Designing a nanobody against an Ensifer cupin domain

How does a binder grip a surface where acidic and basic side chains lie among histidines and tryptophans? Burying such a patch means displacing water without leaving charges stranded. That is the problem posed by this cupin type-2 domain-containing protein from Ensifer. All structures and binding effects here are computed, so however plausible, they remain unmeasured predictions.

Target sequence: MPHDNEAWVTHASTVQFDQPIEGRWQSHDLLEFNGNKVRYRIMQDAEAGWHVHDGSDEFFIVLSGELEIDVREGGSEGIVTRYTLQSGDMIAVHPNTEHRARCRGRVTLLVMDAIGHLG

Starting nanobody: QVKLQQSGGGLVQPGGSLRLSCAASESIDSDYFDGWYRQAPGNQRELVATIFSGDATTYADSVKGRFTISRDNAKNTVYLQMNNLEPGDTAVYYCNLGWGDDDDDDTDYWGQGTQVTVSS

Predicted starting complex, target first:
């Protein structure tokens, strides 16, 4: 009689995504834990738009390449602070912090954030 | 929904120049990034040039010093100036307007493509 022993762990790998991407940005859902989604992200000469999360943290860890995370207060005329992340560096962007990711060249990273919005 | 309309391709002799244009159907926020790709027959599509917010640029090695990407936000248009064209630049060129949400999905808009032919 089969049972759900697989439901006791979830595992994933990034190696199946180790080819050139067709656009500048791809994300792959890997797994969920503690109400968070873990995504593998590949960026190539790309920049996300400015955005904000009003109810949750967003966590980034760089696996390869160089990622810039820009943060600003006060909208489009606010002062921008840039965090440059290398492989192994990580950053948590706390709620209500306007930010964007940018890279020149190829970057791979994990992104973790809450499933749904936790207001 | 953004629609991208390309123009400016055609047939040119080696050493010549062309300027490609890509006009967006809506106002382009300075937070978008823009780029040009090309695809020759039998090849994968390759990134040629990118212009980021704040006007930083990158170029494929094969076109550095010959191609220049620029943007006119008042006209919702991105340009690719191509100088000193060679037969190896023959391809269909596609503009791309990128907006990624670092939570979720990237959203890319693509132009319809324009043929550039550099005849020997």

Numbering runs sequentially along each chain, not by an antibody scheme. Target residues are marked as such; all others belong to the binder. Each variant is built on and compared with the incumbent, the best design so far. Initially that is the starting nanobody, which has no reliably modelled binding position.

Variant 1. What do D31W in CDR1, F52Y in CDR2 and G100L in CDR3 do? The old residues have no dependable contacts.

Result: A predicted loss. The variant also lacks a convincing pose, so contacts offer no explanation.

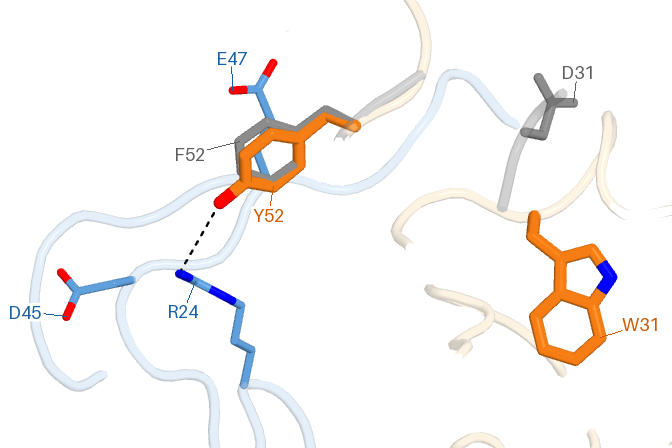
F52Y and D31W near target R24, D45 and E47, with the old binder overlaid on the new pose; old side chains are gray, new ones orange and target residues blue. Here and below, any dashes link polar atoms that lie close in one sampled model; the discussion ignores those that don't recur across predictions.

Variant 2. How do D31Y, S53V in CDR2 and D101Y in CDR3 fare? Again, the old residues have no known partners.

Result: Predicted affinity decreases. Trading these polar residues for greasier ones yields no settled complex.

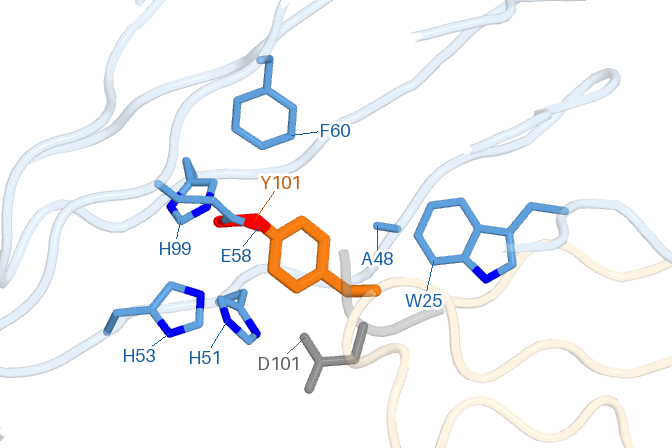
D101Y near target W25, H51, H53 and F60.

Variant 3. What if D102G and D103G remove side chains from the still unplaced, aspartate-rich CDR3?

Result: Predicted binding is about unchanged, and the pose stays uncertain.

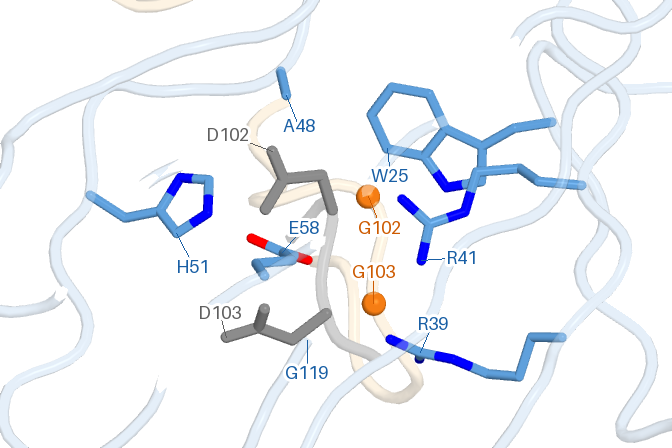
D102G and D103G near target W25, R39, R41 and H51.

Variant 4. What about F33W in CDR1 with D103A, at positions likewise without established contacts?

Result: The pair is predicted to be tolerated, but no trustworthy pose emerges. The starting nanobody remains the incumbent.

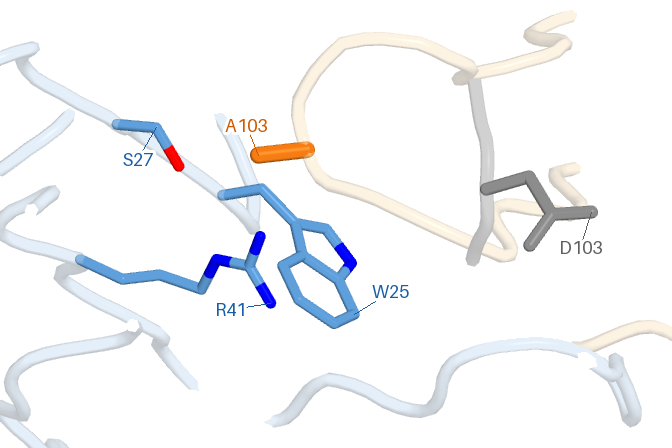
D103A near target W25, S27 and R41, with the old binder overlaid on the new pose.

Variant 5. What follows from F33I, D102Q and, also in CDR3, D106E? None of the old residues has a defined partner.

Result: A predicted gain, making this the incumbent. A pose now appears, with I33 against target R24, A46 and E47. Q102 hydrogen-bonds to target H99 and, through backbone, to target R41, while E106 rests on target W25 and bonds to its backbone. Longer polar side chains may reach partners that aspartate cannot, though no change is isolated.

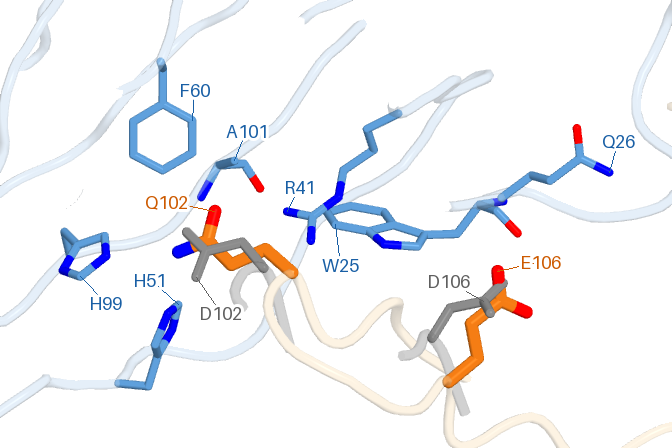
D102Q and D106E near target W25, R41, H51 and H99.

Variant 6. What happens with Q102G and D103S? Q102 holds the contacts just described. D103 hydrogen-bonds to target H51 and H53 but lies near the like charges of target E58 and D113.

Result: The variant is predicted to bind more tightly and becomes the incumbent. G102 keeps the backbone bond, S103 only grazes the target, and E106 gains a salt bridge to target R41. The loop may benefit from resettling, with D101 and D108 also forming new hydrogen bonds.

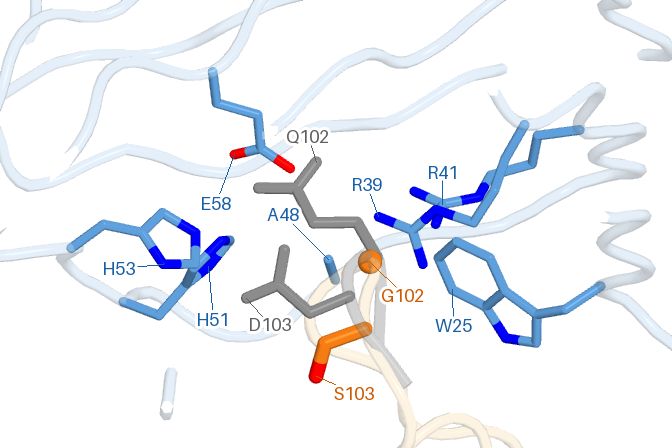
Q102G and D103S near target R41, H51, H53 and E58.

Variant 7. How does the interface take G35R in CDR1, F52Y and S103G? G35 skims target R24, F52 lies against target D45, C103 and R104, and S103 brushes target R39 and R41.

Result: A large predicted loss. No reliable pose survives. An arginine beside target R24 could bring crowding and repulsion, but that is an inference.

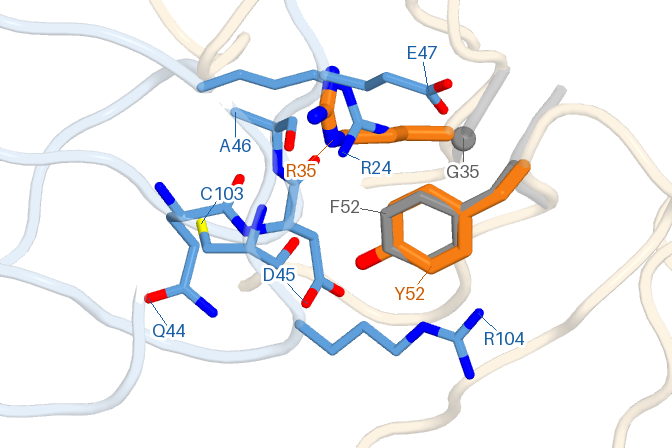
F52Y and G35R near target R24, D45 and R104, with the variant overlaid on the earlier pose.

Variant 8. What is the effect of S53N and G100T? S53 hydrogen-bonds to target E47, and the backbone of G100 pairs with that of target G49.

Result: The pair is predicted to be severely damaging. The pose becomes uncertain, perhaps because those short-range bonds are disturbed.

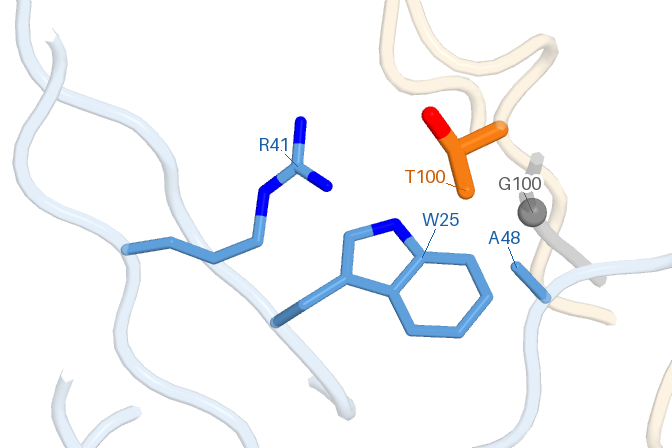
G100T near target W25, R41 and A48.

Variant 9. What comes of A56D in CDR2, with G98A and G100I in CDR3? A56 lightly touches target R104, G98 grazes target R24, and G100 pairs with target G49.

Result: Predicted affinity increases, and all are carried forward. D56 forms salt bridges with target R102 and R104. I100 keeps the backbone pairing and nestles against target W25, E47 and A48, while A98 adds little contact. Charge matching and nonpolar packing probably both help, although leucine at 100 did not rescue the unplaced variant 1.

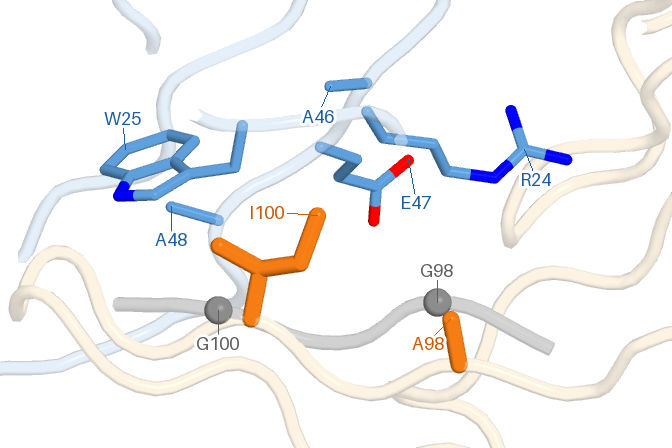
G100I and G98A near target R24, W25, E47 and A48.

Variant 10. How does CDR2 respond to T50I, S53Q and T58D? T50 hydrogen-bonds to target R24, S53 to target E47, R100 and R102, and T58 to target D45.

Result: This is expected to be a much weaker binder. I50 loses the arginine bond, and Q53 retains only target E47. A salt bridge from D58 to target R104 apparently cannot repay the lost hydrogen bonds.

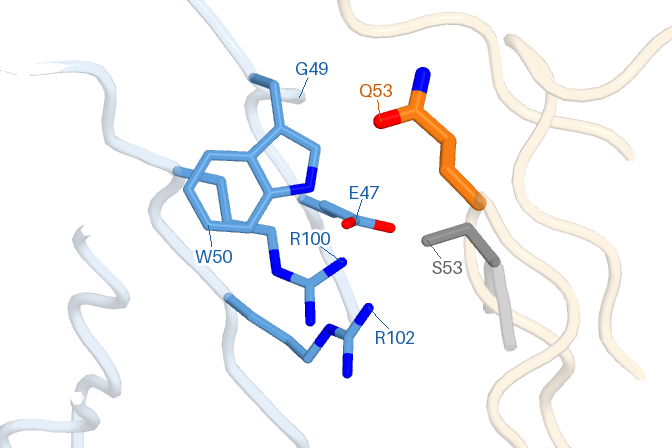
S53Q near target E47, R100 and R102.

Variant 11. What about G54D in CDR2, T58D and G102Q? G54 has no lasting contact, T58 bonds to target D45, and G102 skims target W25, R41 and A48.

Result: Predicted affinity holds about level, and the incumbent stays. D54 forms a salt bridge with target R102, and Q102 bonds to target H51. These may be offset as S53 releases target R102 and D58 sits near acidic target D45.

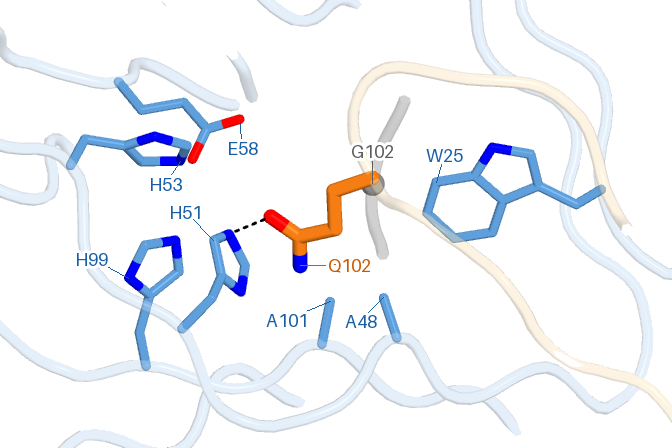
G102Q near target W25, H51, E58 and H99.

Variant 12. What do D31I, I33A and, in CDR3, D104G do? D31 brushes target E47 and W50, and I33 covers target R24, A46 and E47. D104 hydrogen-bonds to target S27, close to acidic target D29.

Result: Predicted affinity falls sharply. I31 and G104 make no steady contact, A33 hardly reaches the target, and I100 loses its pairing with target G49. That disruption may matter, but its cause is unclear.

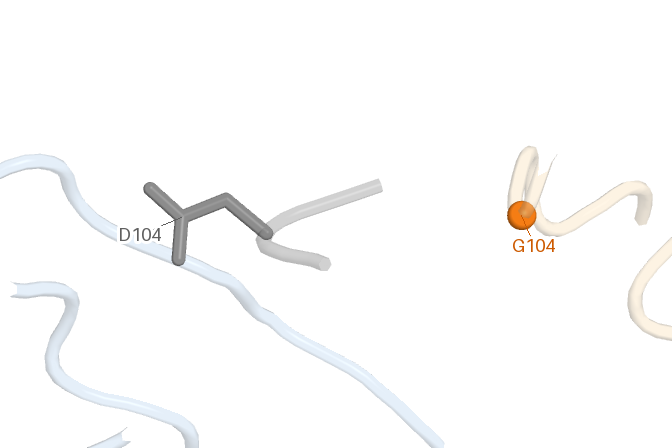
D104G, with the old binder overlaid on the new pose and no target residue close enough to draw.

Variant 13. How do F52V, T58D and E106R fare? F52 spans target D45, A46, E47, R102 and R104. T58 bonds to target D45, and E106 now only grazes target R24 and W25.

Result: The variant is predicted to bind far more weakly, without a dependable pose. Since T58D was tolerated in variant 11, suspicion falls on the lost ring and the charge reversal.

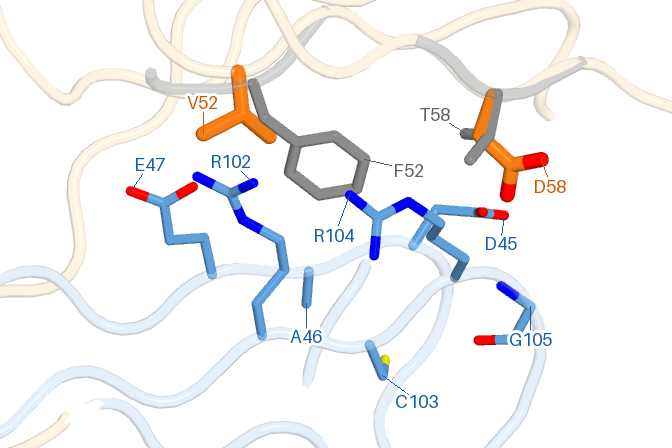
F52V and T58D near target D45, E47, R102 and R104, with the variant overlaid on the earlier pose.

Variant 14. What if E106R comes with D56F and D104S? D56 pairs with target R102 and R104, D104 bonds to target S27, and E106 skims target R24 and W25.

Result: The predicted loss is large. F56 touches target R104 but cannot form salt bridges, S104 makes little contact, and R106 lies against target R24 and W25. Removing acids near these arginines probably costs attraction.

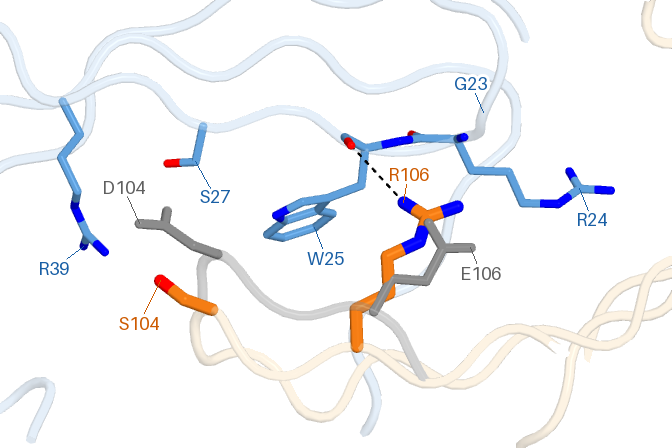
D104S and E106R near target R24, W25, S27 and R39.

Variant 15. What follows from I33F, N96A in CDR3 and E106N? I33 covers target R24, A46 and E47, while N96 and E106 lightly touch target R24.

Result: Together they are predicted to be very damaging. F33 keeps the same partners, A96 loses touch, and N106 rests on target W25. T58 and S103 lose hydrogen bonds, yet the contacts hardly explain so large a drop.

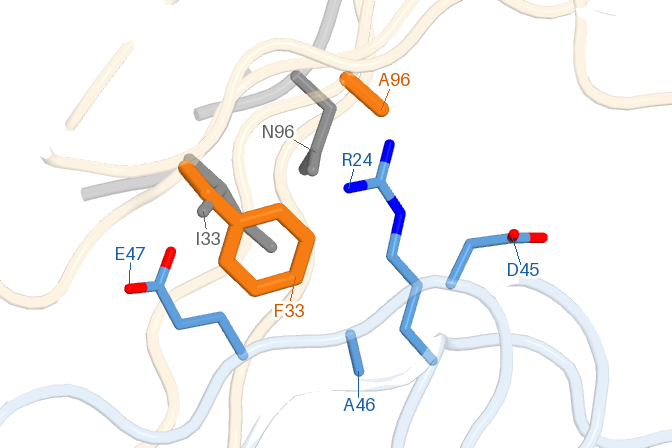
I33F and N96A near target R24, D45, A46 and E47.

Variant 16. What happens when I33A and D104G accompany T58N? I33 has the packing just described, D104 bonds to target S27, and T58 to target D45.

Result: The set is predicted to be tolerated but is not kept. A33 gives up most packing, N58 preserves the bond, and G104 makes a backbone bond to target W25. Variant 12 may therefore have suffered from D31I, or N58 may compensate here.

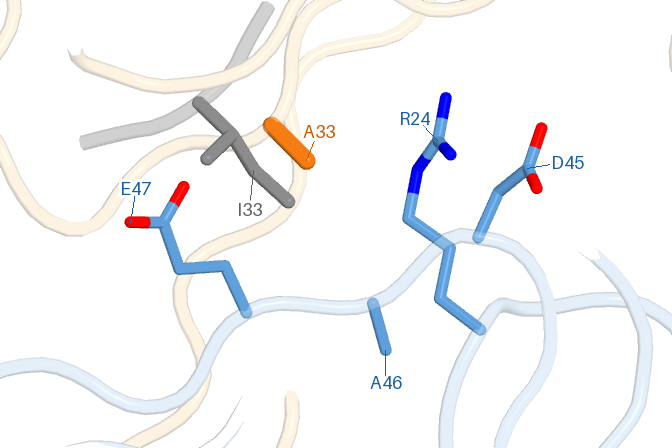
I33A near target R24, D45, A46 and E47.

Variant 17. How do F52Y, G102D and D104G combine? F52 lies across target D45 through E47, G102 makes only glancing contacts, and D104 bonds to target S27.

Result: There is little predicted change, so the incumbent stands. Y52 keeps most packing and bonds to the backbone of target C103, suggesting that tyrosine alone did not spoil variant 7. D102 forms a salt bridge with target R41, possibly offset by nearby target E58.

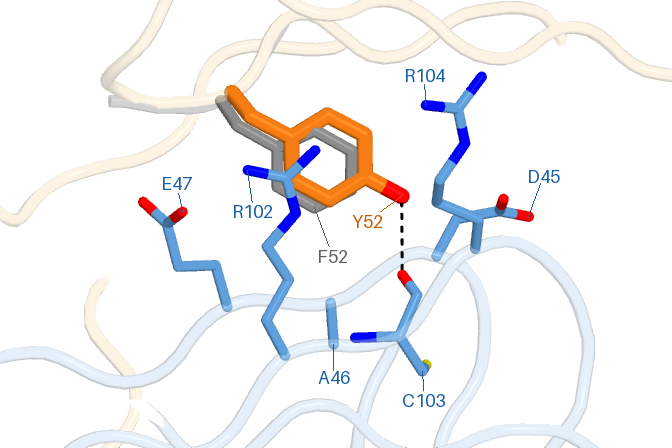
F52Y near target D45, E47, C103 and R104.

Variant 18. What do W99I, G102Q and S103D do in CDR3? W99 has no steady partner, G102 skims target W25, R41 and A48, and S103 makes a backbone bond to target W25.

Result: The changes are predicted to be advantageous, giving a new incumbent. Q102 fits against target W25 and H51 and hydrogen-bonds to target R41, E58 and H99. D103 bonds to target H51 despite nearby target D113, while I99 touches nothing steadily. Removing this same Q102 and D103 pair gave a predicted gain in variant 6, so its value seems to depend on its surroundings.

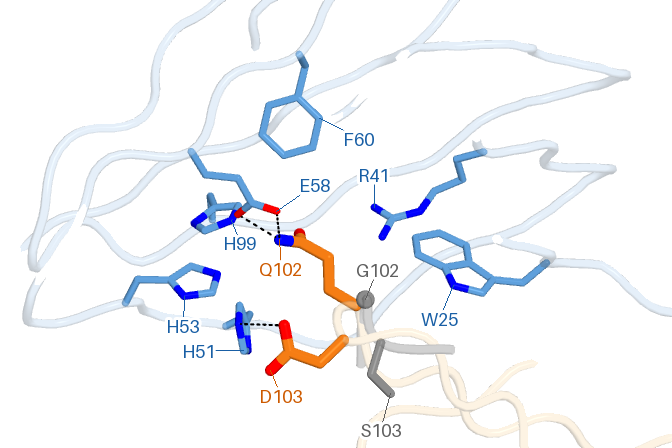
G102Q and S103D near target W25, H51, E58 and H99.

Variant 19. What is the effect of T50Y and E106I? T50 hydrogen-bonds to target R24, and E106 to the backbone of target R24 and W25.

Result: A much weaker binder is expected, with no credible pose. Tyrosine may be too bulky here, and isoleucine's side chain cannot hydrogen-bond.

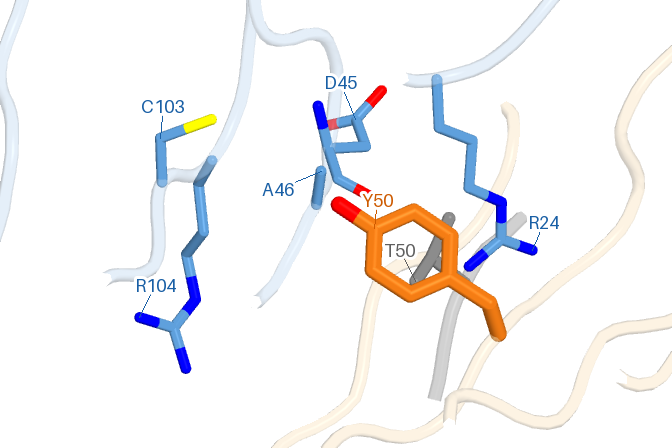
T50Y near target R24, D45 and R104.

The best design is variant 18, carrying F33I, A56D, G98A, W99I, G100I, D102Q and D106E. It is predicted to bind far more tightly than the start, with moderate confidence in the modelled interface.

Final sequence: QVKLQQSGGGLVQPGGSLRLSCAASESIDSDYIDGWYRQAPGNQRELVATIFSGDDTTYADSVKGRFTISRDNAKNTVYLQMNNLEPGDTAVYYCNLAIIDQDDDETDYWGQGTQVTVSS

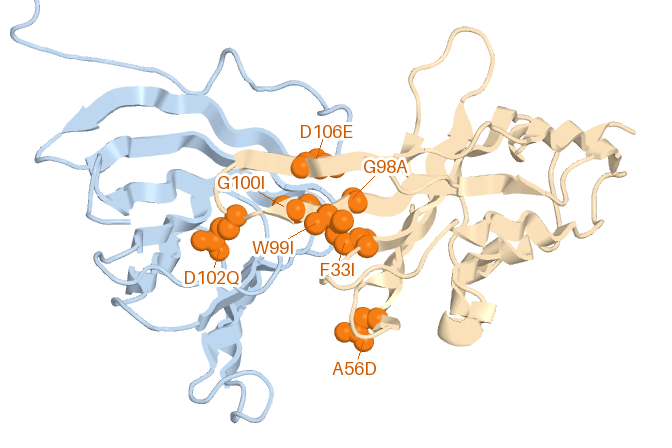
The final complex, with the target pale blue, the binder pale orange and side chains that differ from the start as orange spheres.

What does this target want? The predictions favor nonpolar cover for target R24, W25 and the stretch from target D45 to A48, supplied by I33, framework L47, an aromatic ring at 52 and I100, whose backbone pairs with target G49. They favor small hydroxyl side chains at 50 and 53, facing target R24 and E47, and an acid at 56 for target R102 and R104. In CDR3 they favor glutamate at 106 and, in this setting, Q102 and D103 beside target H51.

The predictions argue against arginine near target R24, larger residues at 50 or 53, and losing the ring at 52 or the acids at 56 and 106. Extra salt bridges brought no predicted gain where existing hydrogen bonds were lost. Because every variant combines changes, each single-position preference remains an inference.